# A Minibinder on the Strand and Loop Face of a Fungal Nucleic Acid-Binding Protein

## The covered surface

The surface covered by the binder belongs to a nucleic acid-binding protein from Cryptococcaceae, a family of fungi; the sequence used may be one domain of it. The site combines exposed strands, which offer greasy side chains and a few polar ones, with loops rich in proline, glycine and positive charge. The binder is a 93-residue minibinder. Everything reported here, structures and outcomes alike, was computed, and no binding was measured in an assay.

Target sequence: MFRSTALKSLRAPLQAQTQSRSFVSKAQLVGRLGAAPEKGTTSGGQDYYRYSLAVTKPGKRDAEGKPVLDEQGYPVRESSWFTVFNFKERAAEALEKLQPGSLLYVEAQIDTITTPPPADGQPGSKQYVFRESSHRVLSKPKSD

Starting binder sequence: GLIIFVADVENKKGEDLILVVYIEMKDDELTEVYYAEVFNENGDEIAFITKRYSIKRENGEYRVIFETNNGIEYEVIIDADTLRVLEARQLNQ

Co-folded model of the target and the binder:
Amino acid sequence: MFRSTALKSLRAPLQAQTQSRSFVSKAQLVGRLGAAPEKGTTSGGQDYYRYSLAVTKPGKRDAEGKPVLDEQGYPVRESSWFTVFNFKERAAEALEKLQPGSLLYVEAQIDTITTPPPADGQPGSKQYVFRESSHRVLSKPKSD
Amino acid sequence: GLIIFVADVENKKGEDLILVVYIEMKDDELTEVYYAEVFNENGDEIAFITKRYSIKRENGEYRVIFETNNGIEYEVIIDADTLRVLEARQLNQ
């Protein structure tokens, strides 16, 4: 009854992330599109598109306010992949035109989705995702 | 928290560039340029901020000025009520 295995897997990271403003969910992302957006459908029949965005964090500054540079004079920066969903029906045409590698500015909300149950008798899980409110193509990849 | 502003600017050579500017907001005021980067039309980062200038608020607008690693200064004008970029320009040669 008090087996803690499932409790251990998810609680600490999620609790730490919700501590600042709990339910505030707005985000701005600047990054590069991975593969072309993929269309999907929820279990309730709602269409969506999903894409991944490689986001490089702002360059760090030292205690004196100077940029932290590597040996070649470039800012030391870290990148992470973010998954973005768009559920707006009218967005399909614009999303289908996005080219892999495009630099995008994305406004999104942090939201949850429930994954389908993996097997009978197990509940689906909730995942935190970025739900796109809008995007702007800042530049297309150099391919021509 | 940080707010990202995206601005279009035409440099002195007639090239279209994109500024991405990260500005700290505290107590509903823009206070400090935390970071800035300049992209060319192909999406390559060609410059980044080296000197942070203060932000001045006048007549309902923020005037934001910074210098990049190649010595070029940029100005971004932001509407203080809507926080939308109104214009951006290169200030020096």
């Amino acid at each position: 009854m008090f087996r803690s295995t499932a409790l251990k897997s998810l609680r600490a990271p999620l609790q730490a992330q919700t501590q600042s403003r709990s339910f505030v969910s707005k985000a701005q992302l600047v990054g590069r599109l991975g593969a072309a957006p993929e269309k999907g459908t929820t279990s309730g029949g709602q269409d969506y598109y999903r894409y991944s965005l490689a986001v490089t964090k702002p360059g760090k500054r030292d205690a004196e306010g100077k940029p932290v540079l590597d040996e070649q004079g470039y800012p030391v920066r870290e990148s992470s992949w973010f998954t973005v969903f768009n559920f707006k029906e009218r967005a399909a045409e614009a999303l289908e035109k996005l080219q892999p590698g495009s630099l995008l500015y994305v406004e999104a909300q942090i939201d949850t989705i429930t994954t389908p149950p993996p097997a009978d008798g197990q509940p689906g899980s909730k995942q935190y995702v970025f739900r796109e409110s809008s995007h702007r193509v800042l530049s297309k990849p150099k391919s021509d | 928290g940080l707010i990202i502003f995206v601005a279009d600017v035409e440099n002195k050579k007639g090239e279209d560039l994109i500024l991405v500017v990260y500005i700290e907001m505290k107590d509903d005021e823009l206070t400090e340029v935390y970071y800035a980067e300049v992209f060319n039309e192909n999406g390559d980062e060609i410059a980044f901020i080296t000197k942070r200038y203060s932000i001045k608020r006048e007549n309902g607008e923020y005037r934001v000025i910074f210098e990049t690693n190649n010595g070029i200064e940029y100005e971004v004008i932001i509407d203080a009520d809507t926080l939308r970029v109104l214009e951006a320009r290169q200030l020096n040669q």

In the starting model, the binder's first two strands crossed the target's strands. I4 lay against Q28 and V30 of the target and its backbone hydrogen-bonded to Q28, V6 met Y105, I18 met L138, and D8 formed a salt bridge with R136. The binder's third strand and the loops after it faced the target's loops: Y22, Y34 and Y35 gathered around P58, E37 and E45 both paired with R77, and F48 sat among P67, L69 and P75. Each trial below altered the incumbent, the best design up to that point.

## The third strand and the turn beyond it

Trial 1 combined the mutations F39M, G43N and I49Q. In the incumbent, F39 rested against the target's L103, the backbone of G43 hydrogen-bonded to R32 and S139, and the backbone of I49 hydrogen-bonded to R61. Once this triple variant was considered, binding to the target was expected to decrease greatly relative to the incumbent, which was kept. The model gave no trustworthy placement for the variant, so its new contacts cannot be described. Glycine has no side chain, and adding one at G43 may have crowded a close backbone contact, but the three mutations were not separated.

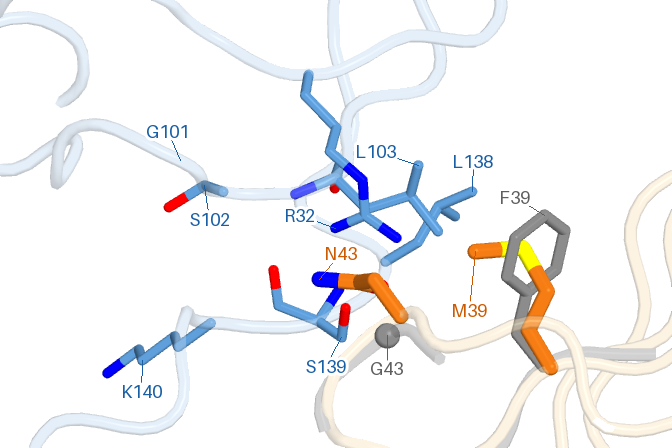
F39M and G43N near the target's R32, L103, L138 and S139, with the old side chains in gray, the new ones in orange and the target's residues in blue; the variant is laid onto the earlier design's pose. These views use one predicted model apiece and draw its polar contacts as dashes; some don't hold up in repeat predictions, and the text doesn't count them.

Trial 2 paired Y34R with E37Q. The binder's Y34 lay against the target's P58, and its backbone hydrogen-bonded to R61; E37 held a salt bridge with R77. Bearing both substitutions, the binder was predicted to bind the target less strongly, and the incumbent stayed. The pose shifted, R34 found no lasting partner, and Q37 only grazed R77. Contacts from Y22 to P58, Y35 to G59 and F48 to L69 also disappeared. A likely reason is that arginine added positive charge to a region already holding R61 and R77, although the loss of E37's charge may have contributed.

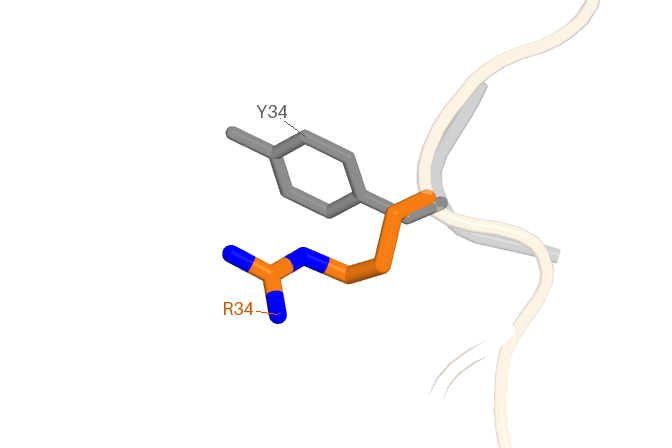
Y34R, with the old binder laid onto the new pose; no target residue is close enough to be drawn.

Trial 3 tested Y35D alone. The binder's Y35 had lain against P58 and G59 in the target's loop. For Y35D, predicted binding to the target was higher, and the variant became the incumbent. The pose shifted somewhat. D35 still touched P58, while its side chain hydrogen-bonded to the backbone of G59 and formed a salt bridge with R77. E37 now lay along R77 as well, and the binder's R52 no longer sat close to the like-charged R61. The probable gain was a negative charge placed beside a positively charged part of the target, where tyrosine had offered none.

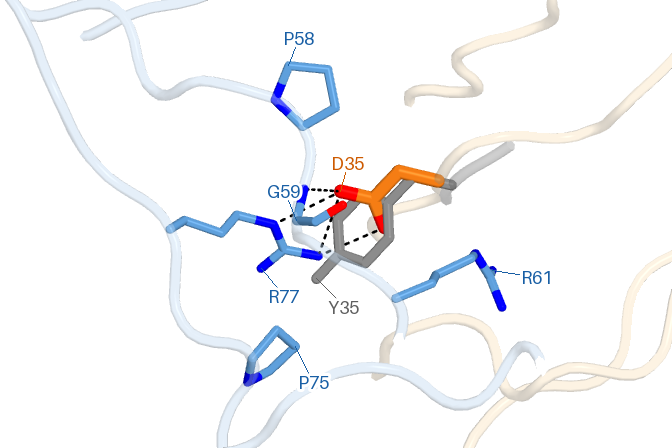
Y35D beside the target's P58, G59, R61, P75 and R77.

## From the P58 contact to the charged loop

Trial 4 brought together I3L, Y22W and D28E. The binder's I3 merely brushed the target's Q28, Y22 lay against P58, and D28 had no lasting contact. It was binding to the target that was assessed for the triple variant, and it was predicted to bind about as strongly as the incumbent, which was retained. W22 kept the contact with P58, L3 still only brushed Q28, and E28 touched nothing. Elsewhere, I4 reached Y105, T50 reached P67, and R52 again came near R61. The level result probably reflects how conservative the swaps were: one aromatic for another, one greasy residue for another, one acid for another.

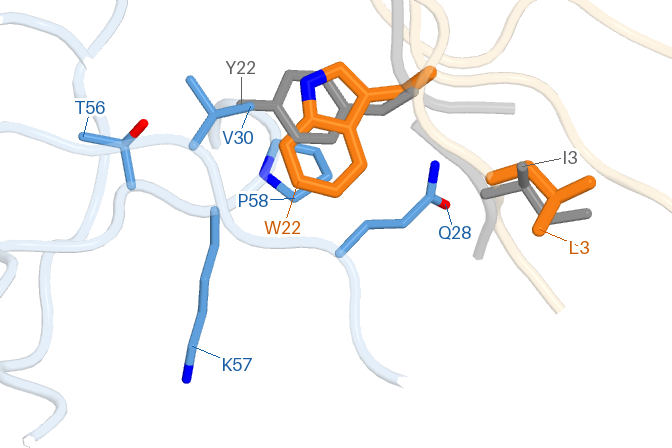
I3L and Y22W near the target's Q28, V30, T56, K57 and P58.

Trial 5 changed one residue, E45Q. The binder's E45 formed a salt bridge with the target's R77. The predicted annotation for E45Q was strongly affinity-reducing, and the mutation was not carried forward. Q45 turned to Y74 instead. F48 moved toward G73 and Y74 and away from P67, and the backbone hydrogen bond from T50 to R61 was lost. Glutamine is close to glutamate in size but carries no charge, so the missing attraction to R77 is the likely cause.

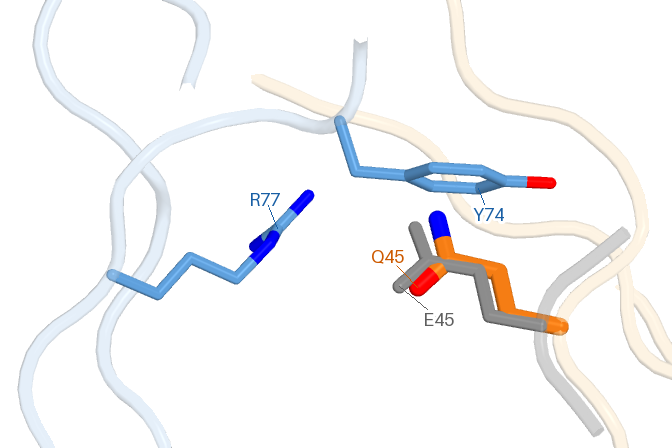
E45Q beside the target's Y74 and R77.

Trial 6 introduced E41K, at a loop position where the binder's glutamate only skimmed the target's S139. Bearing the E41K substitution, the binder was predicted to bind the target with roughly unchanged strength, and the incumbent remained in place. K41 skimmed S139 and K140. Reversing the charge probably mattered little because the side chain was hardly engaged in either form.

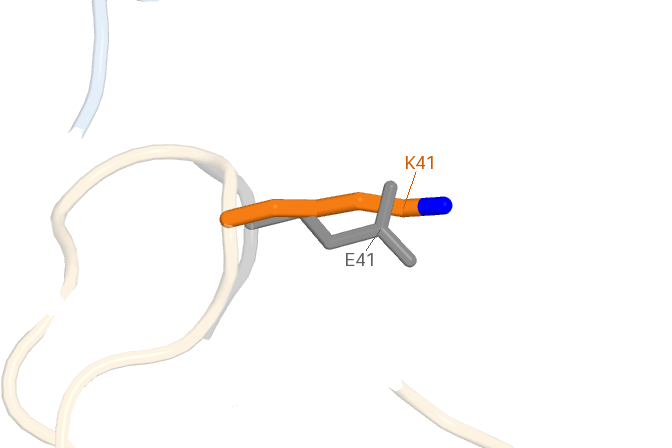
E41K; no target residue is close enough to be drawn.

## The loop beside R61 and K66, and the binder's far end

Trial 7 placed E41K together with I49Y and K51Y. Before the change, the binder's I49 made only light contact with the target's R61 and P67, and K51 lay against K66 despite their like charges. For the triple variant, predicted binding to the target was higher, and all three mutations entered the incumbent. The pose shifted: Y49 settled against R61, Y51 made only light contact with K66, and D35 gained a salt bridge with R61. Since E41K alone had been level against this same incumbent, the two tyrosines are the likelier source of the gain, perhaps because an aromatic ring suits a neighboring arginine. Their separate shares remain unknown.

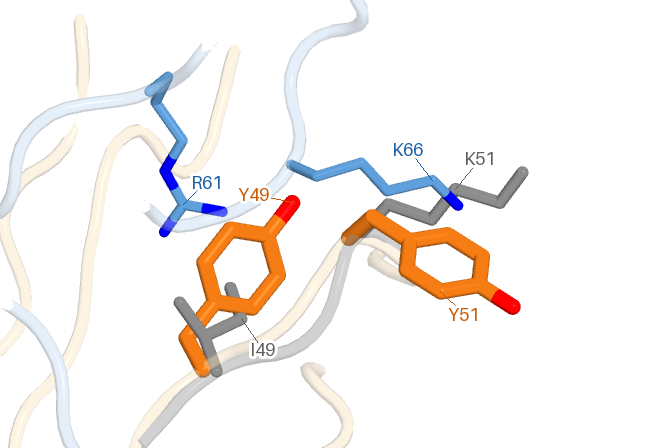
I49Y and K51Y near the target's R61 and K66, with the old binder laid onto the new pose.

Trial 8 tested L83W, in a loop where the binder's leucine had no lasting contact with the target. Once the L83W variant was considered, binding was expected to stay about level with the incumbent, which was kept. W83 made no lasting contact either. The pose shifted a little, and Y34 came to rest against R61. A bulky aromatic probably adds little where it has no steady partner.

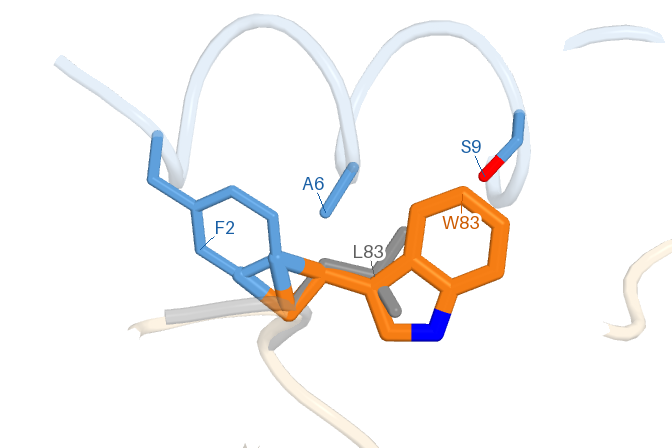
L83W near the target's F2, A6 and S9, with the old binder laid onto the new pose.

## The first strand and the R77 contact

Trial 9 joined D8W, M25Y and Y34T. The binder's D8 held a salt bridge with the target's R136, M25 touched nothing lastingly, and Y34 lay against P58 with its backbone hydrogen-bonded to R61. The combined variant was assessed for binding to the target and was predicted to bind far less strongly than the incumbent, which stood. No reliable pose emerged. Tryptophan cannot supply the negative charge that faced R136, a plausible part of the loss, but the trial does not isolate it.

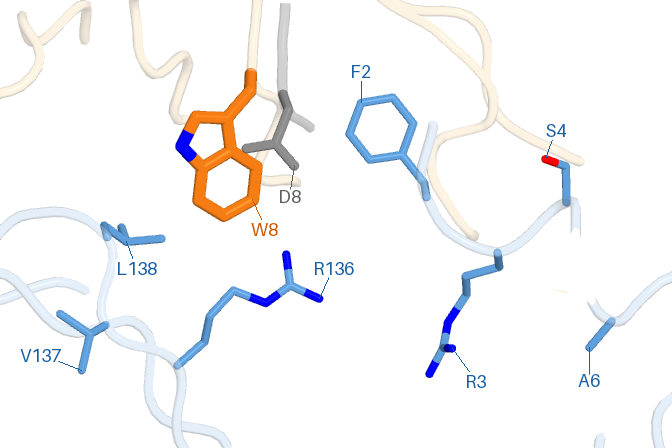
D8W near the target's F2, R3, R136, V137 and L138.

Trial 10 grouped I4Y, A36E and V85Q. The binder's I4 lay against the target's Q28 and V30, and its backbone hydrogen-bonded to Q28; A36 lightly touched R77, and V85 had no lasting contact. The predicted annotation for the group was strongly affinity-reducing, so the incumbent was unchanged. Again, the model could not place the variant dependably. Tyrosine is larger and more polar than isoleucine and may have fitted poorly against V30, though the other two changes cannot be excluded.

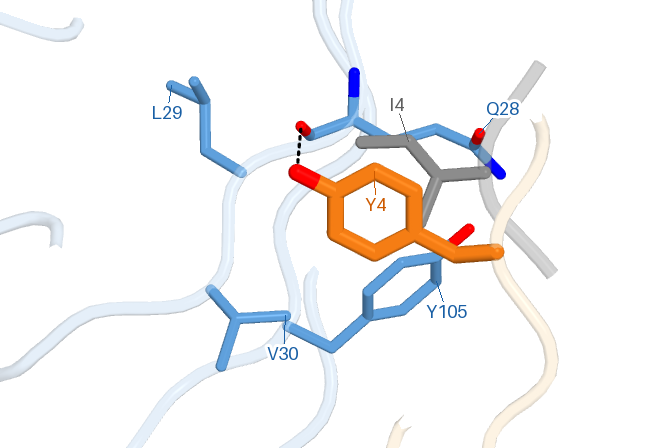
I4Y near the target's Q28, L29, V30 and Y105.

Trial 11 combined D16E with E37Q. The binder's D16 touched nothing, while E37 both lay along the target's R77 and formed a salt bridge with it. Bearing both substitutions, the binder was predicted to bind the target more strongly, and the pair was carried forward. Q37 still lay along R77 but without the salt bridge, and E16 stayed free of contact. D35 and E45 continued to pair with R77, which may explain why E37's charge could be spared. The contacts do not show why binding should improve, or which mutation was responsible.

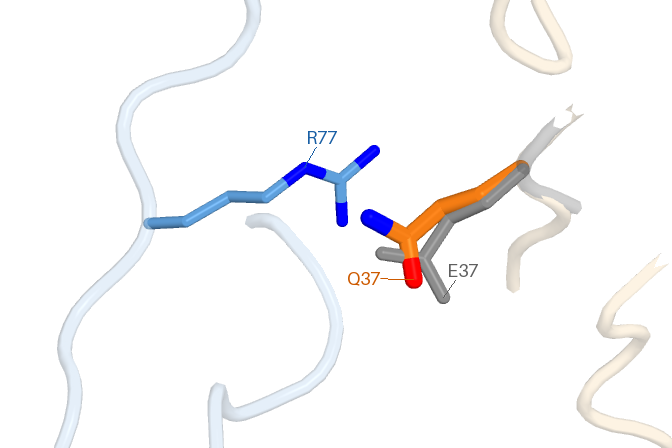
E37Q beside the target's R77.

## The strand core and the loop around it

Trial 12 put V6A, E45G and Y51V into one variant. The binder's V6 lay against the target's Y105 and L138, E45 formed its salt bridge with R77, and Y51 rested on K66. For this variant, predicted binding to the target was much lower, and the incumbent held. A6 only grazed L138, while G45 and V51 had no lasting contacts. The pose shifted, and F48 lost P67 and L69. New contacts, including Y49 against P67 and a side-chain hydrogen bond from Y34 to the backbone of G59, did not compensate. The loss of E45's charge fits the result of E45Q, but the two smaller side chains may also have contributed.

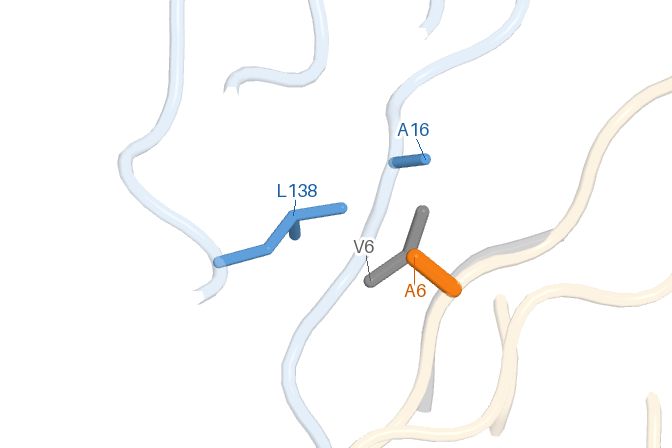
V6A near the target's A16 and L138, with the old binder laid onto the new pose.

Trial 13 combined V20S, D35N and Y49T. The binder's V20 lay against the target's V30, Y49 against R61, and D35 touched P58, hydrogen-bonded to the backbone of G59 and formed salt bridges with R61 and R77. Once the variant was considered, binding was expected to decrease greatly relative to the incumbent, which stayed. No dependable pose was obtained. Asparagine lacks the charge that paired D35 with two arginines, a likely contributor, but the mutations were tested only together.

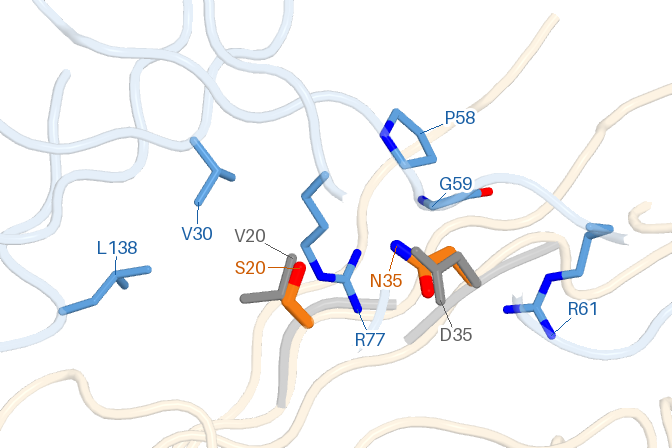
V20S and D35N near the target's V30, P58, G59, R61 and R77, with the variant laid onto the earlier design's pose.

Trial 14 made the single change V85T, in a binder loop without lasting target contact. The variant was assessed for binding to the target and was predicted to bind about as strongly as the incumbent, which was kept. T85 remained out of contact, while L2 met P58 and the backbone of Y49 hydrogen-bonded to R61. A modest change in polarity away from the interface would be expected to matter little.

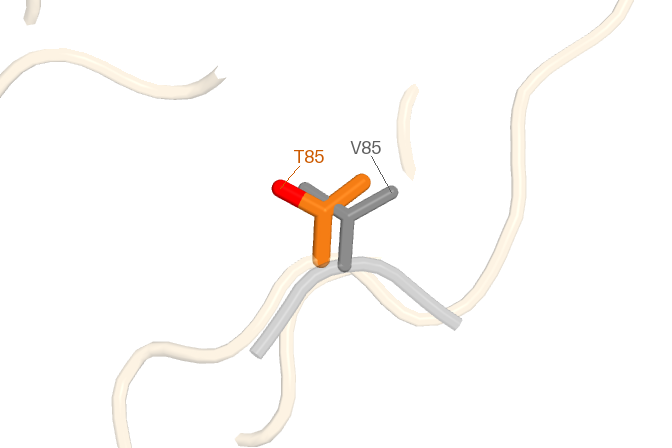
V85T; no target residue is close enough to be drawn.

Trial 15 united A36L, Y49G and Y51E. The binder's A36 lightly touched the target's R77, Y49 lay against R61, and Y51 rested on K66. The predicted annotation for the trio was affinity-reducing, and the incumbent was retained. L36 touched R77 no more firmly than before, and neither G49 nor E51 held a lasting contact. D35 lost its salt bridge with R61, F48 lost P67, and T50 lost its backbone hydrogen bond to R61. Removing both aromatic side chains probably weakened this loop, even though E51 brought a negative charge near K66.

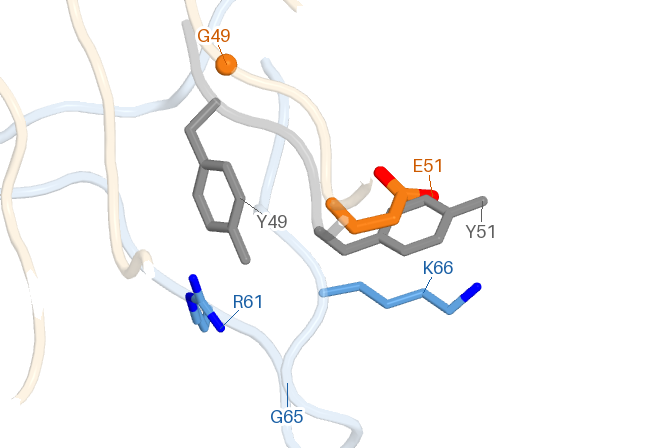
Y49G and Y51E near the target's R61, G65 and K66.

Trial 16 made the single change V20W, where the binder's valine lay against the target's V30. Bearing the V20W substitution, the binder was predicted to bind the target far less strongly, and the mutation was discarded. The model offered no reliable placement. The likeliest reason is size: tryptophan is much bulkier than valine and may not fit between the strands.

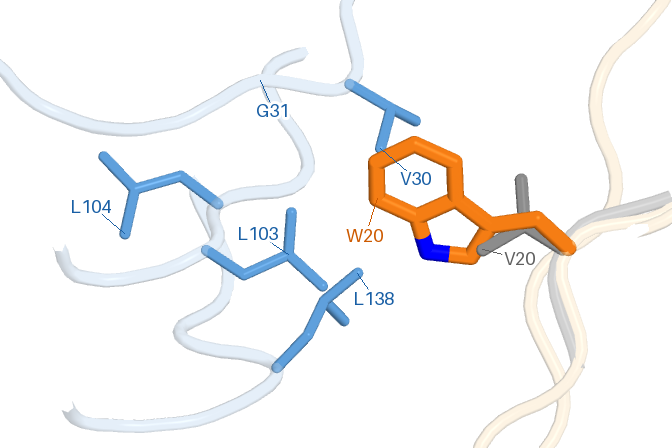
V20W near the target's V30, G31, L103, L104 and L138, with the variant laid onto the earlier design's pose.

## The final interface and what the site favors

The best design overall was the one from trial 11, carrying Y35D, E41K, I49Y, K51Y, D16E and E37Q. It was predicted to bind far more strongly than the starting design, with a confidently modelled interface.

Final binder sequence: GLIIFVADVENKKGEELILVVYIEMKDDELTEVYDAQVFNKNGDEIAFYTYRYSIKRENGEYRVIFETNNGIEYEVIIDADTLRVLEARQLNQ

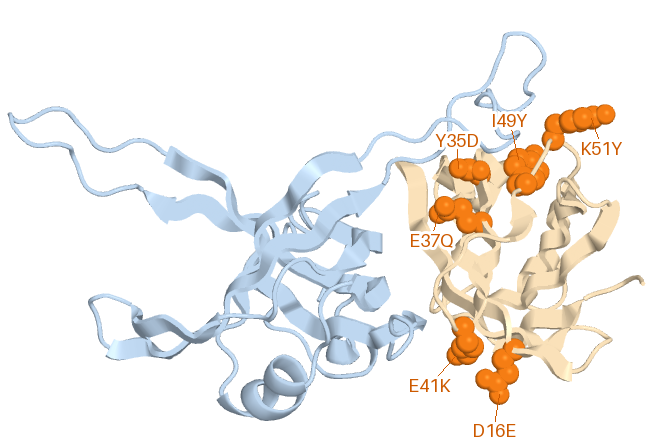
The whole final complex, with the target in pale blue, the binder in pale orange and the side chains that differ from the start as orange spheres.

Overall, the predictions favor a compact, greasy center with negative charge around it. Against the target's strands, I4, V6, I18 and V20 supply modest hydrophobic side chains to V30, Y105 and L138. Position 20 gives the clearest warning about bulk, since V20W alone was predicted to be very costly. I4Y, V6A and V20S appeared only in losing combinations, so they advise caution and no more. F39 against L103 and G43 at its backbone contacts also seem worth keeping, on similarly shared evidence.

Around the target's arginines, acids matter, but not equally. E45 opposite R77 is the best supported, because removing its charge alone was predicted to do great harm. D35, facing G59, R61 and R77, brought a gain by itself. D8 opposite R136 is a sensible acid to retain, though it was tested only in company. Position 37 tolerated glutamine once D35 was present; the earlier loss with E37Q also included Y34R, so the two trials do not conflict.

Near P58, R61 and K66, the predictions favor aromatic side chains: tyrosine at 34, 49 and 51, and tyrosine or probably tryptophan at 22. Replacements at 34, 49 and 51 fell short only in combinations, so the weight of each residue is uncertain. Changes at 41, 83 and 85, where contact is slight or absent, brought no predicted gain on their own. What to avoid, above all, is excess bulk against the strands, loss of the acid facing R77 and, more tentatively, added positive charge beside the arginine-rich loops.